# Fitting a minibinder to a YbjN domain

How can one small protein complement a surface where greasy side chains, charges and backbone groups lie side by side? Every polar group it covers gives up water and needs something in return. That is the problem this site on a YbjN domain-containing protein poses for a 79-residue minibinder.

Target sequence: MGFFTKPDAAPTSQNAPLTRERVEAFLKSRDWKYFVDSDGDLGGNWDGKVFFFFLMGEKQEILQVRGRWNRTLPAAAEAQVVLVANEFNRDKIWPKVYTRVEDDQVAVYTEVATDLEFGAADDQLGQLVECGLFTGLQFFDALDERFPDTAAQGVVPDGTADVDAR

Starting binder: MVYLSKENPGYMPAIVRVENEDGEYEFWYVEGTFYTNDDGELVVEAKKAKKIKFVNDDDDDDIFKYYFGAIITFKLKFK

Predicted structure:
């Protein structure tokens, strides 16, 4: 049971289904570097943080933009991270923020998920992708400011310590 | 900045460049432990690893430098 066109008009305001190809086309339209992983999922790296653009749901109708902070903290710091997330959540509509503790380390994720069962126009789709990306980056900037000493947890070449540059 | 060793490794998700057996570069999304081994090589022992392919017309060297700011190659081990 489906129609692809409205009976009265060209689809100038017509929403189109969410597809991976449309998300990829948007990424290309911004001239952003991106990758495809071995499962066929789209992703990229912004400011050192990896974001994925998942299509979820039984009909792949849900666009989930998920970011992961490029640092971890000891598990004992989880409560502090949760407090930062709550401070952020009081003032912001997006993103969803959560922690996971694995191997005594706290990982931090951001997510913006949108149900597109009835489709989206191209401009709307691009706006949703950017919302998930940029609101996630904004939260990670807040984490970087709150936990500036976490750089010791990664392997960082001495020549890339641009944090001393202004 | 603290140098990481096998006894005191780092933990982070990252995109890493790996040189394969043919001398070609591959890129992987990894979650794992990072350290420098006794031979001075950078190692990641991945608990989760997914090979990735960049999808752009640009030269891989340009993507690599632009995306990561520096050229760093790791020895990838699976855990």
């Amino acid at each position: 049971m489906g129609f692809f066109t409205k009976p009265d008009a060209a689809p100038t305001s017509q929403n189109a289904p969410l597809t991976r190809e449309r998300v990829e086309a948007f990424l290309k339209s911004r001239d952003w570097k991106y990758f495809v992983d071995s499962d066929g999922d789209l992703g990229g790296n912004w400011d050192g943080k990896v974001f994925f653009f998942f299509l979820m749901g039984e009909k792949q109708e849900i666009l989930q933009v998920r970011g992961r902070w490029n640092r971890t903290l000891p598990a004992a710091a989880e409560a502090q991270v949760v407090l930062v997330a709550n401070e952020f959540n009081r003032d912001k509509i997006w993103p969803k923020v959560y922690t996971r503790v694995e191997d005594d380390q706290v990982a931090v994720y951001t997510e913006v998920a949108t149900d597109l069962e009835f489709g989206a126009a191209d401009d709307q789709l691009g706006q949703l992708v950017e919302c998930g990306l940029f609101t996630g980056l904004q939260f990670f900037d807040a984490l970087d400011e709150r936990f500036p000493d976490t750089a010791a947890q990664g392997v960082v070449p001495d020549g890339t310590a641009d944090v001393d540059a202004r | 900045m603290v140098y990481l060793s096998k006894e005191n490794p780092g933990y982070m998700p990252a995109i890493v460049r790996v040189e394969n057996e043919d001398g070609e570069y591959e890129f992987w999304y990894v979650e794992g432990t990072f350290y420098t081994n006794d031979d001075g090589e950078l190692v990641v022992e991945a608990k989760k690893a997914k090979k990735i392919k960049f999808v752009n017309d640009d030269d891989d060297d340009d993507i690599f430098k632009y995306y990561f700011g520096a050229i760093i190659t790791f020895k990838l081990k699976f855990k």

None of these binders has been made or assayed, so all structures and binding effects are predictions. Each design makes replacements in the best binder so far, called the reference, and is compared with it.

## The loops and the hydrophobic patch

The first design replaces L with P at position 4 and N with E at position 56. L4 grazes the target's V155, while N56 rests on target K33 and hydrogen-bonds to the backbone of W32 and Y34. What does this pair do to the predicted strength of the complex?

Nothing notable, so the reference stays. P4 settles against target V155 and E56 has no lasting contact. The changes may offset each other, or both may matter little.

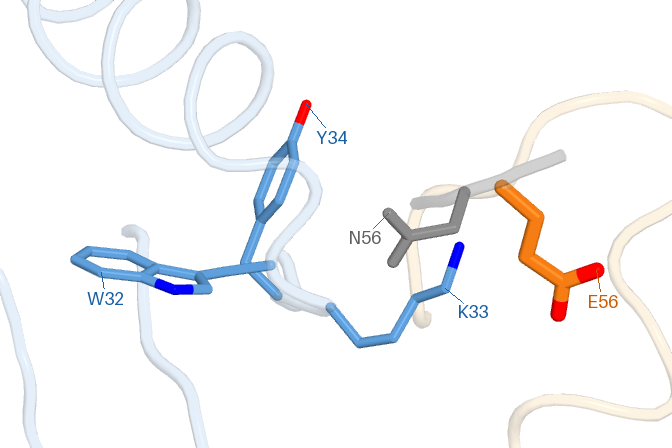
N to E at position 56 near target W32, K33 and Y34, with the old side chain gray, the new one orange and the target blue. The close-ups each come from a single predicted structure, whose polar contacts are dashed; the text follows the consensus of the predictions, so the two can differ.

Next come I to W at position 15 and Y to N at position 29. I15 lies against the target's F35, N45 and V50, and Y29 against its V50 and F52. Can you tell whether predicted affinity is gained or lost?

It is lost, and the pair is discarded. No reliable pose emerges. Tryptophan may crowd this patch, or asparagine may cover it poorly, but the two cannot be separated here.

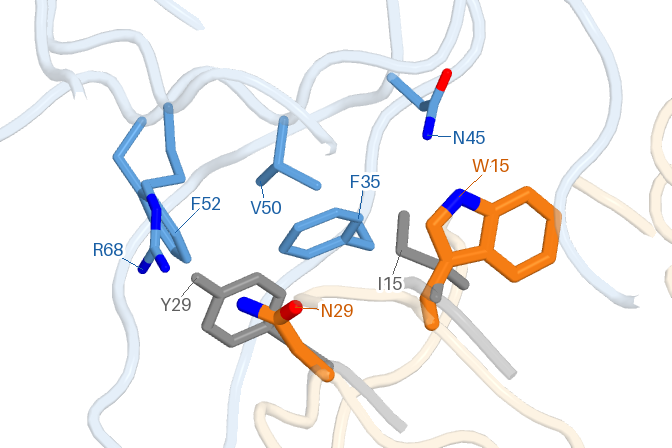
I to W at position 15 and Y to N at position 29, with target F35, N45, V50, F52 and R68.

Consider V to L at position 2, in a loop where the valine has no stable hold on the target. Would skipping this design mean missing a better binder?

No, it is predicted to bind about the same, and V2 remains. The longer leucine reaches target V156, but this peripheral contact apparently adds little.

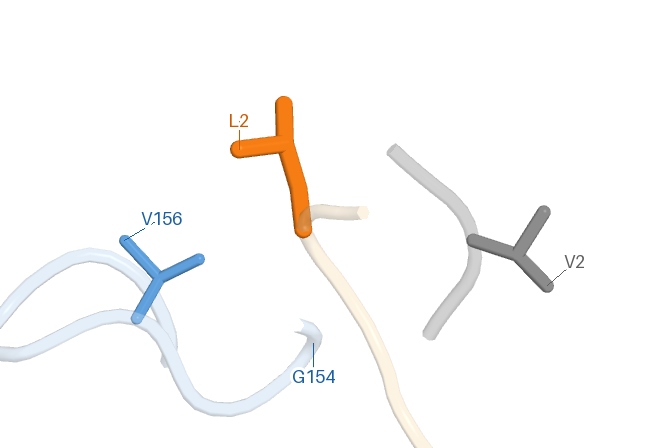
V to L at position 2 near target G154 and V156, with the old binder laid onto the new pose.

## The binder's first strand and helix

Y11, on the binder's first strand, leans on target Q105 and makes a backbone hydrogen bond to T72. What does Y to N at position 11 do to the complex?

It strengthens it, by prediction, and this design becomes the reference. The pose shifts, yet N11 keeps the same contacts, so they do not explain the gain. A small amide may simply sit more easily among these polar neighbours.

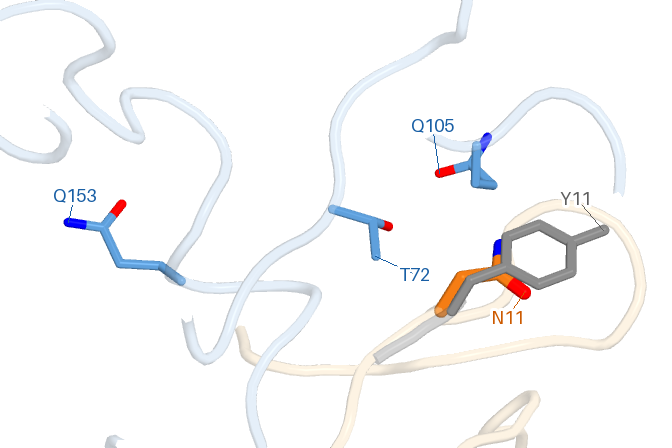
Y to N at position 11, with target T72, Q105 and Q153.

Now take G to L at position 10 with Y to Q at position 67. G10 has no steady partner, while Y67, in the helix, lies against target K33 and N45 and hydrogen-bonds to the K33 backbone. Does affinity rise or fall?

It is predicted to rise, and both replacements are carried forward. L10 meets target Q153, and Q67 hydrogen-bonds to target N45. As the pose moves, binder F54 reaches target K33 and binder I63 reaches target N45, while binder V55 leaves target F35. Added packing and the pairing of amides could both contribute.

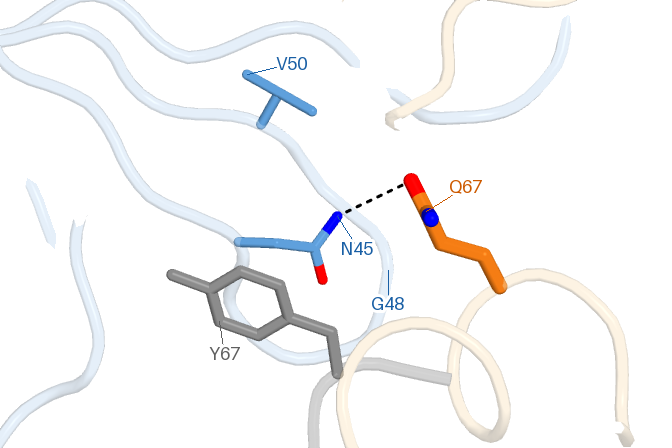
Y to Q at position 67 near target N45, G48 and V50, with the old binder laid onto the new pose.

## The third strand and the helix beyond

The next design has K to L at position 50 and K to G at position 53. K50 lies along target D37 and forms salt bridges with D37 and D39, while K53 pairs backbone to backbone with target V36. Would dropping it cost us a better binder?

No, predicted binding declines sharply, and the lysines stay. In a shifted pose, L50 only brushes the target's D37, S38, D39 and F52, though G53 keeps the backbone bond. Losing the positive charge beside the aspartates is a likely cause, but flexible glycine may also loosen the strand.

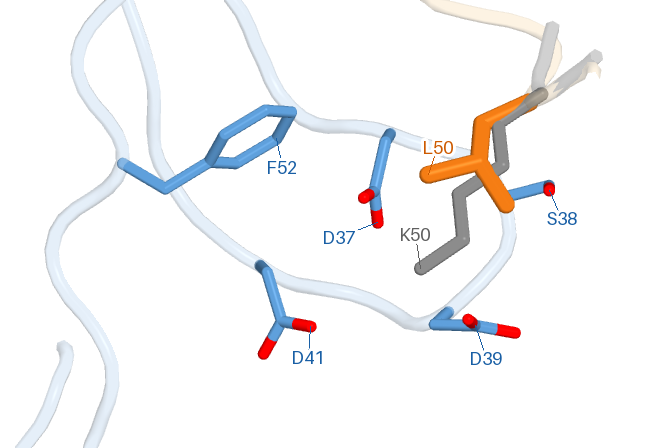
K to L at position 50, with target D37, S38, D39, D41 and F52.

Binder D57, in a loop, and D61, in the helix, make no sustained contact with the target. What do D to S at position 57 and D to F at position 61 do to the complex?

Its predicted strength hardly changes, and neither is kept. Both new side chains just skim target K33, probably too lightly to matter.

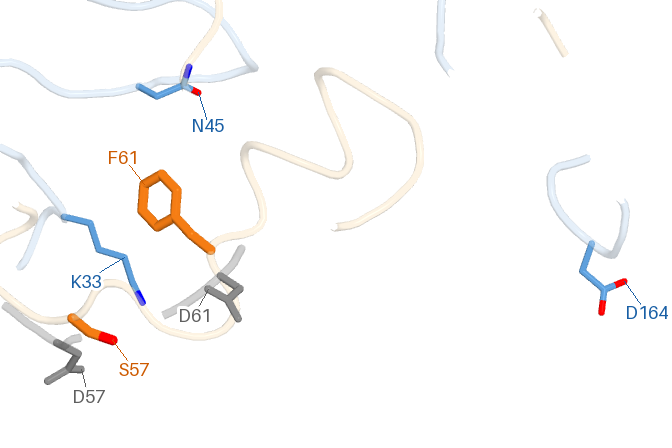
D to S at position 57 and D to F at position 61, with target K33, N45 and D164.

Further along the helix, Y66 only grazes target G48. Does Y to S at position 66 gain or lose affinity?

Neither, in the prediction, so the reference stands. S66 lightly touches target N45 and G48, and binder I63 comes to rest on target K33. The ring seems to contribute little in this pose.

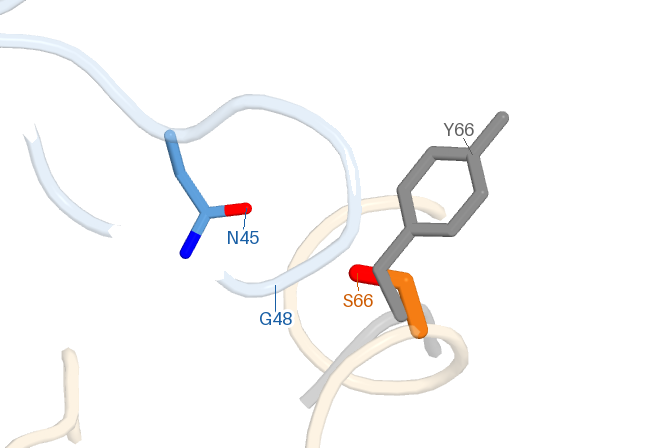
Y to S at position 66, with target N45 and G48.

Back on the third strand, I52 sits against the target's F35 and D37. If we passed over I to L at position 52, would we miss a better binder?

No, predicted binding declines, and I52 stays. Leucine touches the same residues, so the contacts alone give no reason. Isoleucine branches next to the backbone, which suits a strand, and its exact shape may fit this spot better.

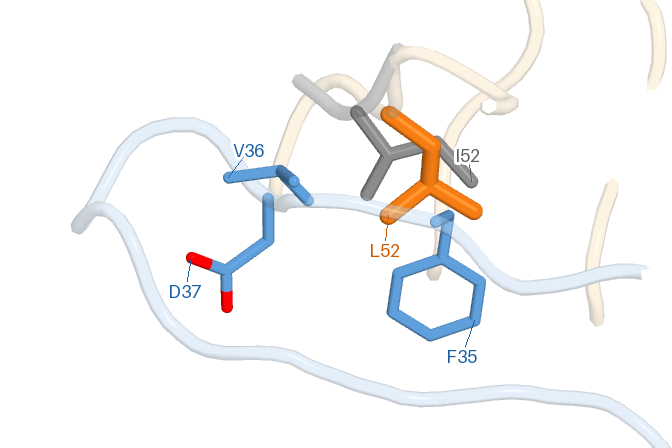
I to L at position 52, with target F35, V36 and D37.

## Across the strands and out to the target's tail

Here we have M to L at position 1 and P to A at position 13. M1 brushes target V155, and P13 rests on target R68 and N70. What happens to the strength of the complex?

It is predicted to increase, giving a new reference. L1 lies on target V156, and A13 keeps target R68 while gaining a backbone-to-backbone hydrogen bond with N70. Binder N11 loses its backbone bond to target T72, and binder F54 leaves target K33. Alanine has the backbone NH that proline lacks, a plausible source of the gain, though L1 may share the credit.

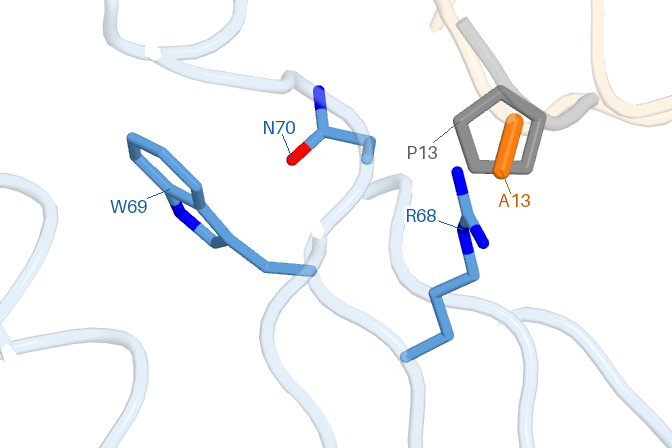
P to A at position 13, with target R68, W69 and N70.

On the second strand, try Y to N at position 29 with E to I at position 31. Y29 covers target V50 and F52, and E31 lies against target R68 in a salt bridge. Which way does affinity move?

Down, by prediction, so both are set aside. The pose shifts and binder I15 picks up target N45, but N29 no longer reaches target F52, and I31 touches target R68 without pairing its charge. Either loss could be responsible.

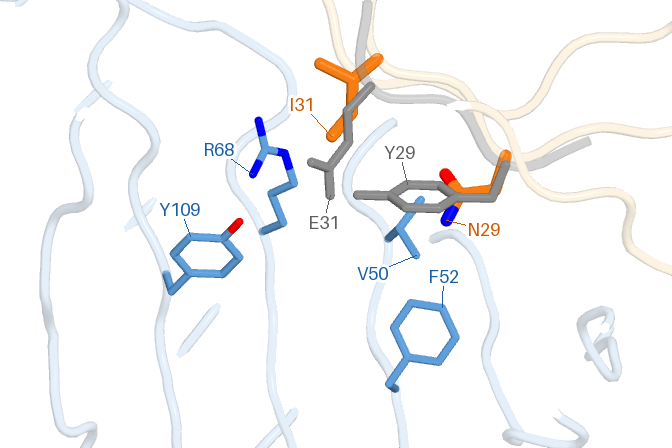
Y to N at position 29 and E to I at position 31, with target V50, F52, R68 and Y109.

Another design combines V to N at position 2 with I to V at position 52. V2 now skims target Q153, V155 and V156, and I52 sits on target F35 and D37. Would leaving it out forfeit a better binder?

No, it is expected to bind less well, and the reference holds. N2 has no lasting contact, V52 keeps its partners, and binder F54 meets target Y34 as the pose moves. Valine branches like isoleucine but is shorter, so size may matter too, although N2 clouds the comparison.

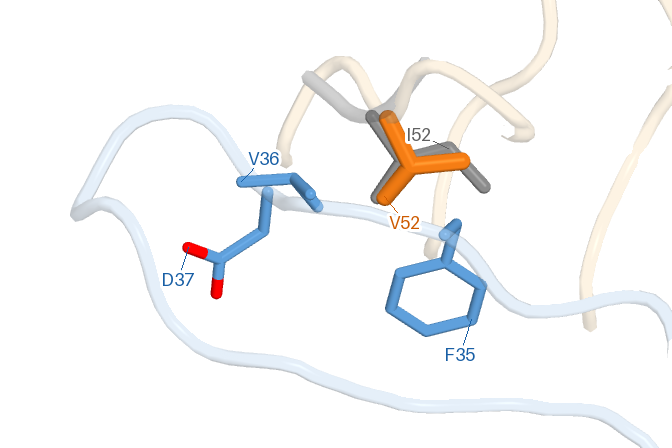
I to V at position 52, with target F35, V36 and D37.

Y29 lies on target V50 and F52, and the binder's I72 on target P157. What do Y to F at position 29 and I to M at position 72 do to the complex?

Little, as modelled, and they are not adopted. F29 keeps the same partners, suggesting that the ring matters more than its hydroxyl. M72 loses its hold, while the binder's first residues gain backbone bonds to target G154 and V156 without net benefit.

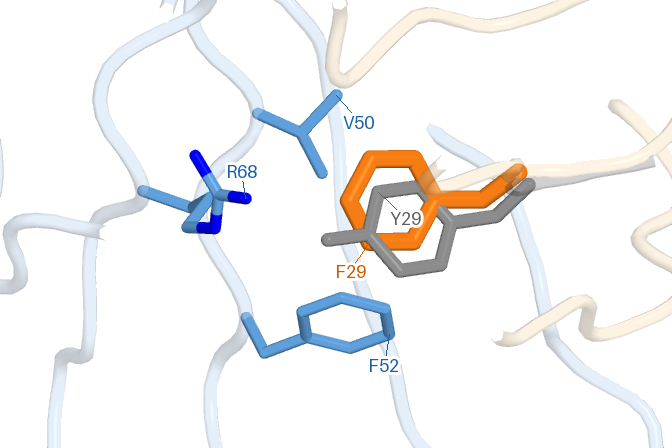
Y to F at position 29, with target V50, F52 and R68.

Now consider N to I at position 11 and I to E at position 52. N11 currently hydrogen-bonds to target Q105, and I52 rests on target F35 and D37. Is affinity gained or lost?

The prediction is a large loss, and neither is kept. In the altered pose, I11 lies on target Q105 and bonds through the backbone to T72. E52 keeps its neighbours and hydrogen-bonds to the target's D37 backbone, but puts its negative charge beside that aspartate. Binder E31 also nears target E102. Repulsion is a likely cause, though losing the amide at position 11 may add to it.

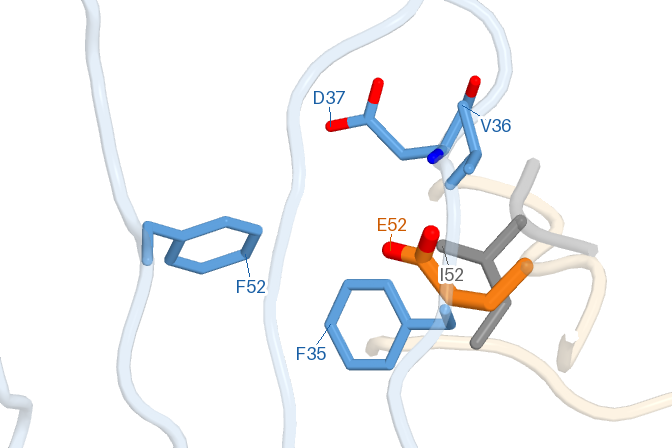
I to E at position 52, with target F35, V36, D37 and F52.

Take T to D at position 33 with Y to S at position 66. T33 has no regular target contact, and Y66 now lies against target D164 and A165. Would dropping this design mean missing a better binder?

Yes, it is predicted to bind better and becomes the reference. Binder D33 finds no steady partner, but S66 hydrogen-bonds to the backbone of target G48. The pose shifts, bringing binder L10, N11 and F34 to target G154, T72 and V155, respectively. S66 alone made no clear difference earlier, so the gain may depend on D33 or on the changed background.

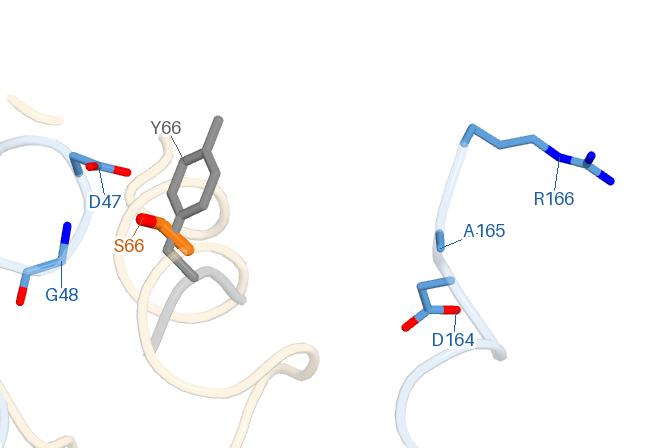
Y to S at position 66, with target D47, G48, D164, A165 and R166.

## The whole interface

This last design is the best overall, with a confidently modelled interface and predicted binding far better than the start. It carries the replacements L1, L10, N11, A13, D33, S66 and Q67.

Final binder: LVYLSKENPLNMAAIVRVENEDGEYEFWYVEGDFYTNDDGELVVEAKKAKKIKFVNDDDDDDIFKSQFGAIITFKLKFK

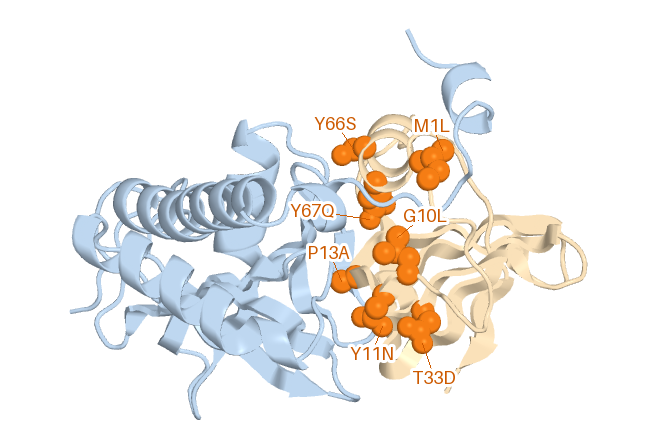
The final complex, with the target pale blue, the binder pale orange and side chains that differ from the start as orange spheres.

The predictions favor a binder whose residues 51, 53 and 55 pair backbone to backbone with target S38, V36 and Y34, and whose A13 does likewise with target N70. Over the target's F35, V50 and F52, they favor isoleucine at binder positions 15 and 52 and an aromatic ring at 29. Position 52 appears especially particular, since even leucine falls short.

Around this patch, the favored designs match charges, with binder K50 against target D37 and D39 and binder E31 against target R68. Compact polar side chains at binder positions 11, 66 and 67 hydrogen-bond to target T72, G48 and N45, while leucines at 1 and 10 meet the target's tail.

The predictions argue against an acid beside target D37, stripping out the salt bridges, or trading the ring at binder position 29 for a small amide, though each of these was tried only alongside another replacement. Extra light contacts at the rim are not, by themselves, expected to help much.